Researcher: The site mixes greasy side chains with lysines, serines and exposed backbone, across helices and loops. How does a nanobody cover the nonpolar parts while satisfying the polar ones?

The target is a gammaproteobacterial BolA/IbaG family iron-sulfur metabolism protein: MKTQEIKSVIETSLSTDFVAVESADEVHFYVTVVSTVFEGVPMIKQHKMIKSLFSEAIENESIHAMSLKTYTPEKWRDLSS

The starting nanobody is: EVQLVESGGGQVETGGSLRLSCQASGSTFNILLMAWFRQRPGKEREFVATIIWDDGDITYGSSVKGRFTISRDNAKSTVYLQMNSLKPEDTAVYYCYAFAHGTESWGQGTQVTVSS

In silico complex, binder last:
């Protein structure tokens, strides 16, 4: 898949404050998602929410690996301070 | 897709209680979590409580912990928010939220007003 396709799927399927997708080979992806809906959700479940948007692409190997970093807006702001 | 309908909002005095309900309908078999958020006047929408559907893990926002209780009825695909010891700062529109596999859904909101 393309990085822009992954970004667009996340932004249209989930309320987000920020999404970044990077990949050098278009099969291994580094994804950052910031969303208020992650409040109260353990990190493993936050990652499950994102991966569920791409279950077919992961199953058919259009995505070989997805490295996720997920944050609430407050934690994201704290990182930039 | 999941559709959410909130009910149970209204006006109550400080120290009072209210119980909100949110009934999910549609493709409810794939629910991963349900949650409550609220938007206080002039503020951004903020987290109130979450319940993870598969294991029942519950988390509360710090401002409501000990006063609010989220619970569920799996047979009806319904969550509840029991709000006790209400304060004027709890005045807000309360939104039900669900994430089903591949999509999120928001309710239309229900107003809670706590008078002093």
């Amino acid at each position: 898949m393309k990085t822009q396709e992954i970004k667009s799927v996340i932004e249209t399927s989930l309320s987000t404050d920020f999404v970044a997708v990077e990949s050098a080979d278009e099969v291994h992806f580094y994804v950052t998602v910031v969303s208020t809906v992650f409040e109260g959700v353990p990190m493993i479940k936050q990652h499950k929410m994102i991966k569920s948007l791409f279950s077919e692409a992961i199953e058919n190997e259009s995505i070989h690996a997805m490295s996720l970093k997920t944050y609430t807006p407050e934690k994201w702001r704290d990182l930039s301070s | 897709e999941v559709q959410l309908v909130e009910s149970g909002g209204g006006q109550v005095e400080t120290g009072g209680s209210l119980r909100l309900s949110c009934q999910a309908s549609g493709s409810t078999f794939n629910i991963l979590l349900m949650a409550w958020f609220r938007q206080r006047p002039g503020k951004e929408r903020e987290f109130v409580a979450t319940i993870i559907w598969d294991d029942g893990d519950i988390t509360y926002g710090s401002s409501v912990k000990g006063r609010f209780t989220i619970s569920r009825d799996n047979a009806k695909s319904t969550v509840y928010l029991q709000m006790n010891s209400l304060k004027p700062e709890d005045t807000a529109v309360y939104y039900c939220y669900a994430f089903a596999h591949g999509t999120e859904s928001w309710g239309q909101g229900t107003q809670v007003t706590v008078s002093s």

Modeller: All structures and outcomes here are computed, so experiments might disagree. Numbering is sequential, not antibody-style. Each step makes substitutions in the binder and is compared with the reference, the best design so far.

Researcher: Binder E104, in CDR3, lies against target L14 and S15 and hydrogen-bonds to S15's side chain and backbone. Does E104N bind more tightly or more loosely?

Modeller: Far more loosely, by prediction, with no reliable pose. Asparagine is shorter and uncharged, so it may fail to reproduce those bonds.

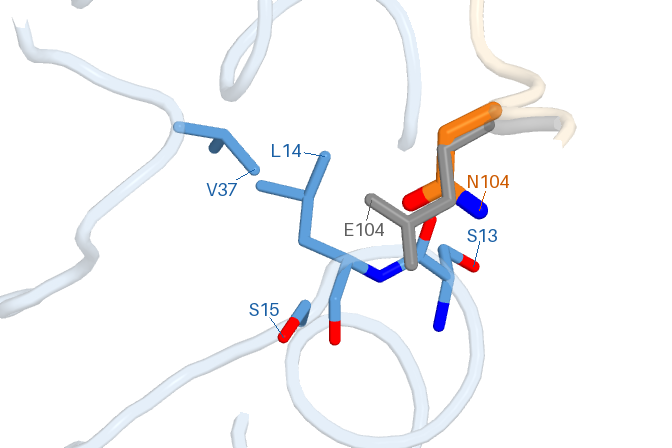
E104N near target S13, L14, S15 and V37, with the old side chain gray, the new one orange and target residues blue. Each close-up shows one of several predicted models, with close polar atoms joined by dashes; only those that persist from model to model count as bonds in the text.

Researcher: F99, also in CDR3, rests on target L14 and M49. Would F99A be an upgrade?

Modeller: No, a large predicted downgrade, without a convincing complex. Losing the ring probably leaves a hydrophobic gap.

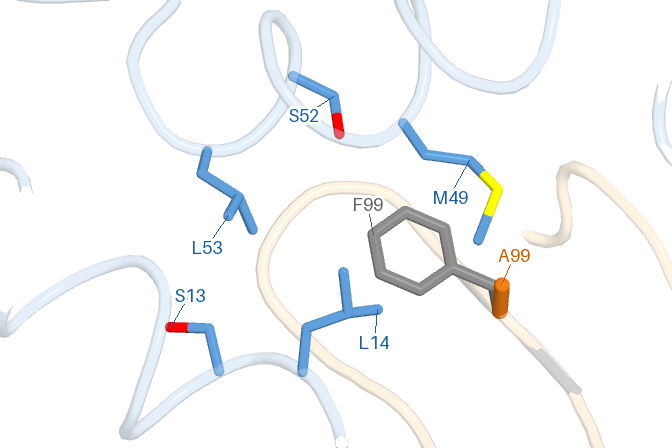
F99A, overlaid on the earlier pose, near target L14, M49 and L53.

Researcher: H101 in CDR3 touches target S52. Does H101F retain less affinity?

Modeller: No, it is predicted to hold more, and becomes the reference. Phenylalanine keeps S52 and reaches target S55, perhaps because a larger, less polar ring buries more easily.

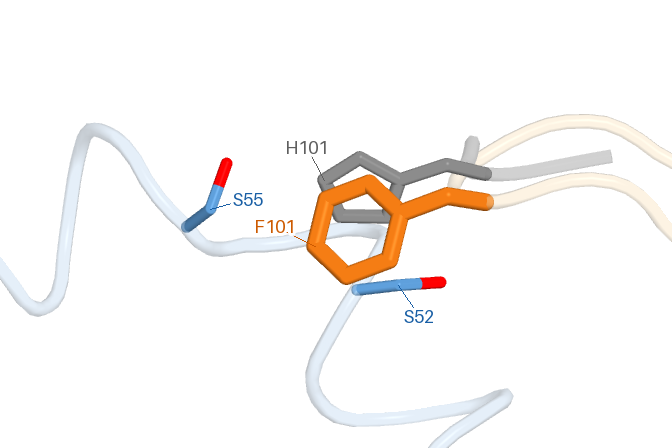
H101F beside target S52 and S55.

Researcher: I52 in CDR2 meets target V41, P42 and K45. Would I52Y improve the binder?

Modeller: Probably not; it looks far worse, and no dependable pose emerges. The hydroxyl may be hard to accommodate on this largely nonpolar patch.

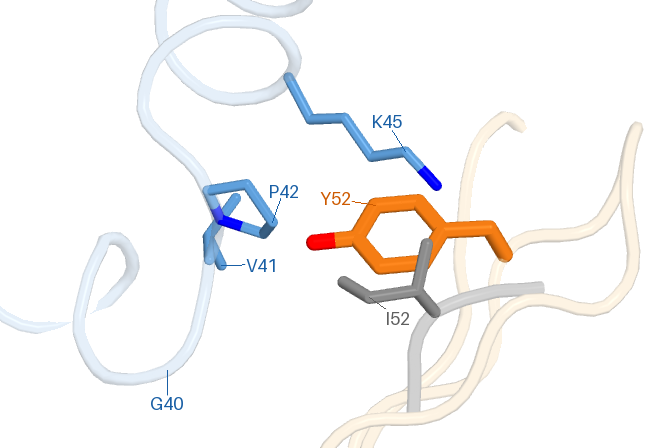
I52Y near target V41, P42 and K45.

Researcher: Take I52V, F99Y and E104I together, altering the contacts with target V41, M49 and S15, among others. Stronger or weaker?

Modeller: Much weaker in the model, with no settled placement. Isoleucine cannot make glutamate's side-chain hydrogen bonds, but any of the three could contribute.

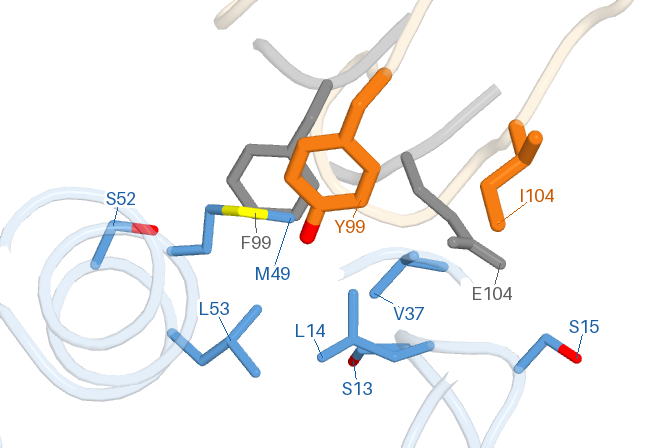
F99Y and E104I near target L14, S15 and M49.

Researcher: Next come I52L, G102R and E104P. Besides the contacts described for I52 and E104, G102's backbone in CDR3 hydrogen-bonds to target S52. Tighter or looser?

Modeller: Predicted binding is far looser, and the pose uncertain. Replacing glycine and introducing proline could both distort CDR3, though neither is isolated.

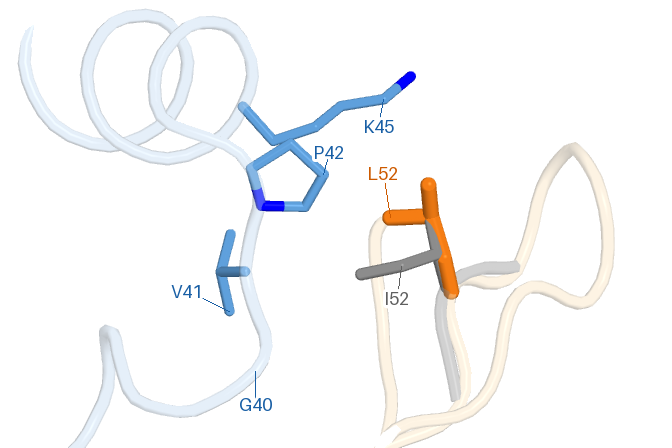
I52L, overlaid on the earlier pose, near target V41, P42 and K45.

Researcher: Suppose we combine T50S, where CDR2 touches target G40, with E104F, at the bonds to target S15. An upgrade?

Modeller: No, a steep computed downgrade, lacking a credible pose. Again position 104 loses its polar side chain, although T50S may also matter.

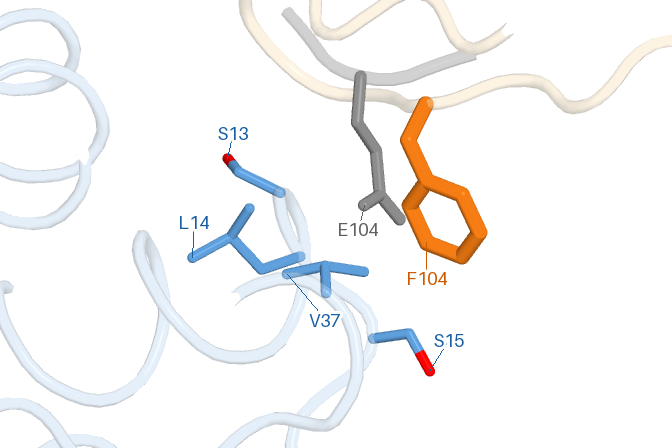
E104F near target L14, S15 and V37.

Researcher: F101 covers target S52 and S55, and E104 still grips target S15. Does F101Y with E104T retain less affinity?

Modeller: Yes, much less is predicted, with no trustworthy arrangement. Threonine may be too short to replace glutamate, and F101Y cannot be judged separately.

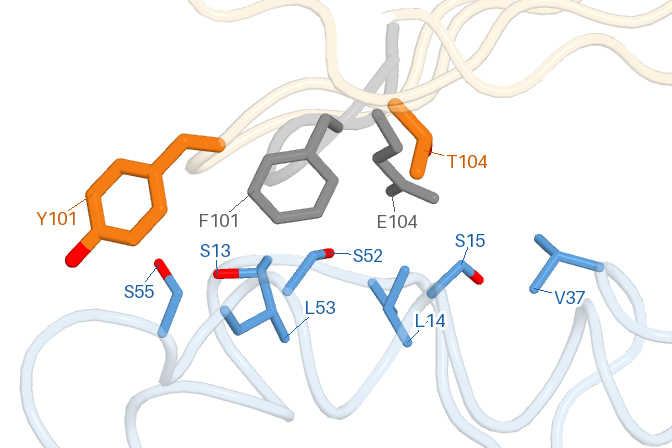
E104T and F101Y near target S15, S52 and S55.

Researcher: L32 in CDR1 touches target K48, T50 touches target G40, and D54 in CDR2 forms a salt bridge with target K45. Would L32I, T50N and D54M help?

Modeller: Probably not; the model rates them worse. N50 hydrogen-bonds to G40's backbone, but I32 and M54 make no lasting contact. The lost packing and charge pair plausibly outweigh the new bond.

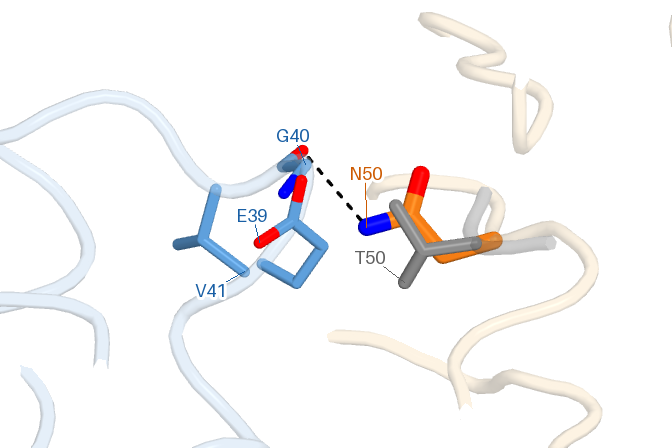
T50N beside target E39, G40 and V41.

Researcher: L32W changes that contact with target K48, while T59L changes a CDR2 residue lying on target G40. Is the pair stronger or weaker?

Modeller: Far weaker, computationally, with no clear docking. Tryptophan may be too bulky, or leucine may suit the target loop poorly.

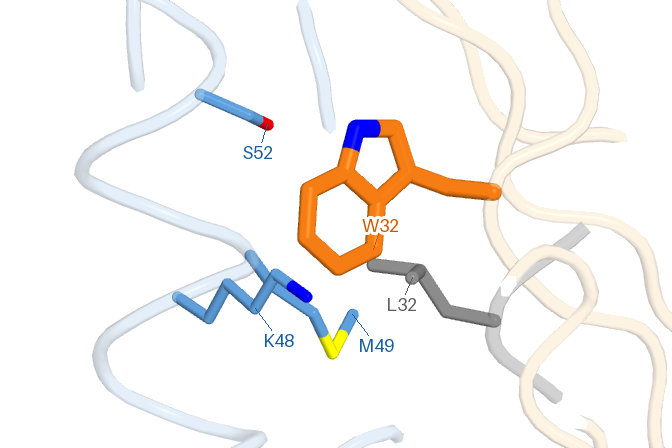
L32W near target K48, M49 and S52.

Researcher: Y97 in CDR3 leans on target V37. Does Y97I bind more tightly or more loosely?

Modeller: It is expected to bind much more loosely, and its pose is unresolved. Hydrophobicity alone seems insufficient; the ring's reach or flat shape may matter.

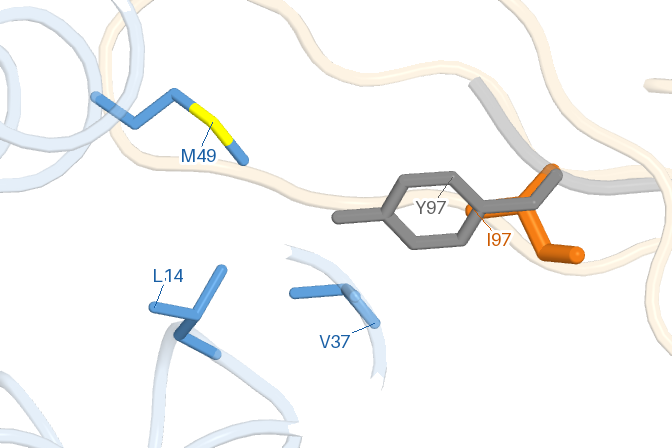
Y97I, overlaid on the earlier pose, near target L14, V37 and M49.

Researcher: L33 in CDR1 contacts target V41 and M49, and G102 bonds to target S52. Would L33F with G102N be an upgrade?

Modeller: No, a major predicted downgrade, with no firm pose. Both add bulk where the fit may already be close.

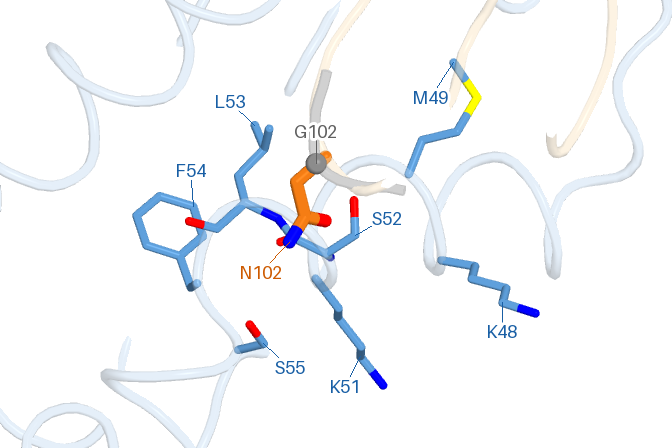
G102N, overlaid on the earlier pose, near target M49, S52 and L53.

Researcher: I52 sits on target V41, P42 and K45, while T103 in CDR3 has no stable contact. Does I52F with T103S retain less affinity?

Modeller: No, predicted affinity rises, making this the reference. F52 keeps those three partners, and S103 grazes target S13 and L53. Binder F47 gains contact with target G40, and binder D55 forms a salt bridge with K45, while binder L33 loses V41 and F101 loses target S55. A ring without tyrosine's hydroxyl may suit the patch, but T103S could share the credit.

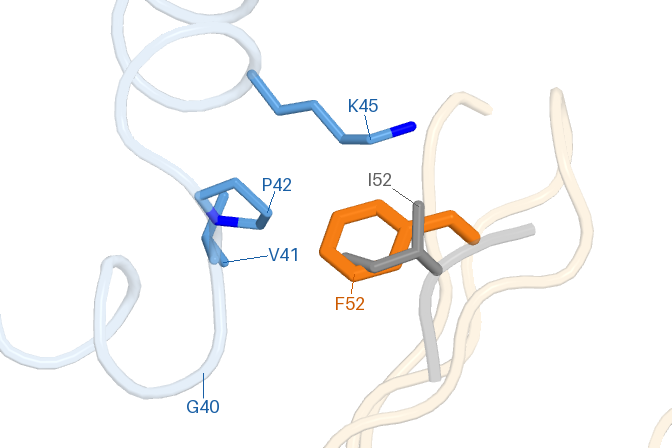
I52F beside target V41, P42 and K45.

Researcher: N30 in CDR1 has no persistent target contact. Would N30S make the binder better?

Modeller: Probably not; it looks worse in the prediction. S30 makes no steady contact either, yet binder G102 loses its bond to target S52. Local contacts do not explain that.

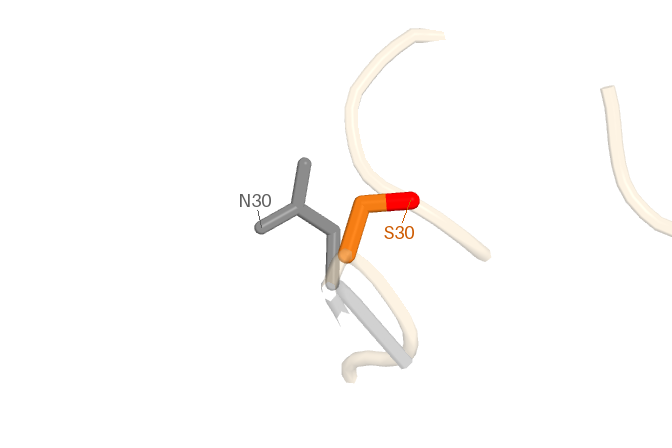
N30S, with no target residue close enough to draw.

Researcher: Consider F29S and L32F in CDR1, with W53F in CDR2. Of the old residues, only L32 consistently touches the target, at K48. Stronger or weaker?

Modeller: A stronger binder by prediction, and the new reference. F32 spans target K45, K48 and M49, while S29 and F53 make no steady contact. The ring probably covers methionine and the lysines' hydrocarbon stems, though its effect is not isolated.

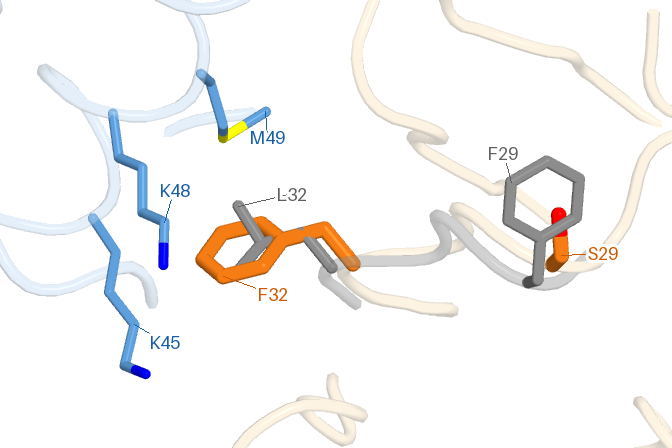
L32F and F29S, with target K45, K48 and M49.

Researcher: F99 now contacts target L14, M49 and L53. Is F99N tighter or looser?

Modeller: Looser, as modelled. N99 keeps only M49, and binder E104 loses a backbone-to-backbone hydrogen bond with target S13. As with alanine, a smaller side chain seems unable to fill this hydrophobic space.

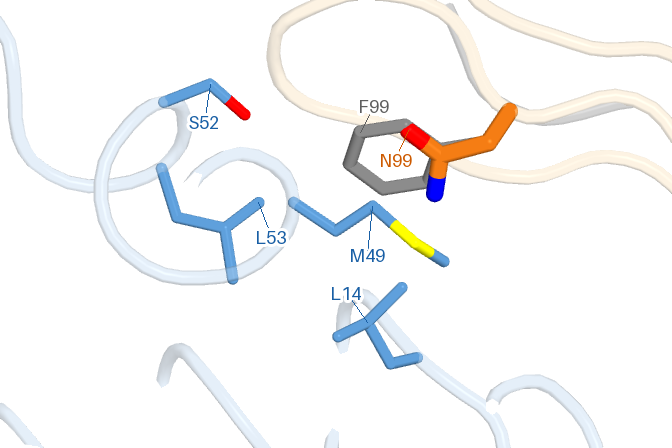
F99N near target L14, M49 and L53.

Researcher: Y97 still rests on target V37. Would Y97R be an upgrade?

Modeller: No, a large predicted downgrade, with no reliable complex. Arginine puts charge against valine and, like isoleucine, lacks the aromatic ring.

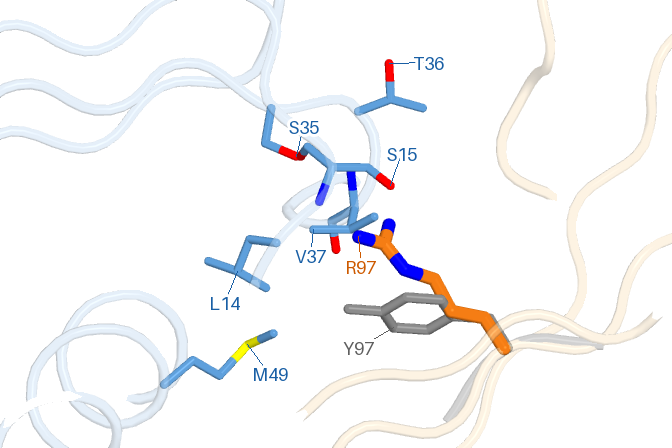
Y97R, overlaid on the earlier pose, near target L14, T36 and V37.

Researcher: Which design is best overall?

Modeller: The one carrying F29S, L32F, I52F, W53F, H101F and T103S. It is predicted to bind far better than the start, with a confidently modelled interface.

Its sequence is: EVQLVESGGGQVETGGSLRLSCQASGSTSNIFLMAWFRQRPGKEREFVATIFFDDGDITYGSSVKGRFTISRDNAKSTVYLQMNSLKPEDTAVYYCYAFAFGSESWGQGTQVTVSS

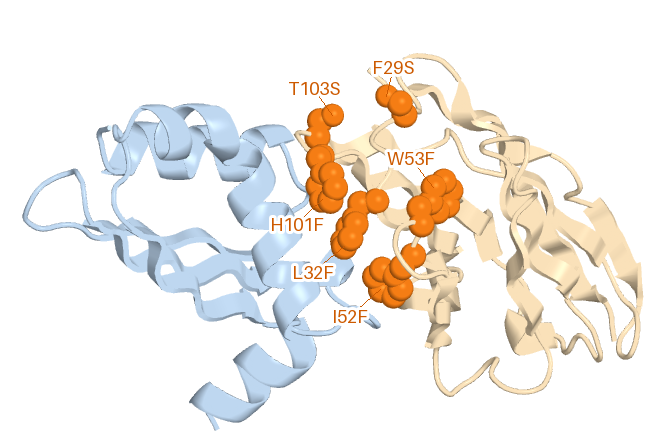
The final complex, with the target pale blue, the binder pale orange and side chains that differ from the start as orange spheres.

Researcher: What does this target want from a binder?

Modeller: The predictions favor aromatic cover: binder F99 on target L14, M49 and L53, Y97 on V37, and F101 on K48 and S52. F32 and F52 extend it around target K45, though both arrived with other substitutions. Binder L33 adds contact with target M49, and framework F37, F47 and W106 lie along the target's T36 to G40 stretch.

Polar anchors complete the interface: binder E104 and W106 bond to target S15, D54 and D55 pair with K45, and T59 and G102 bond to G40 and S52, respectively.

The predictions argue against losing the ring at binder positions 97 or 99, tyrosine at 52, and serine at 30. Every variant replacing E104 or G102 also fares far worse, although only E104N appears alone, so keeping both is the cautious choice.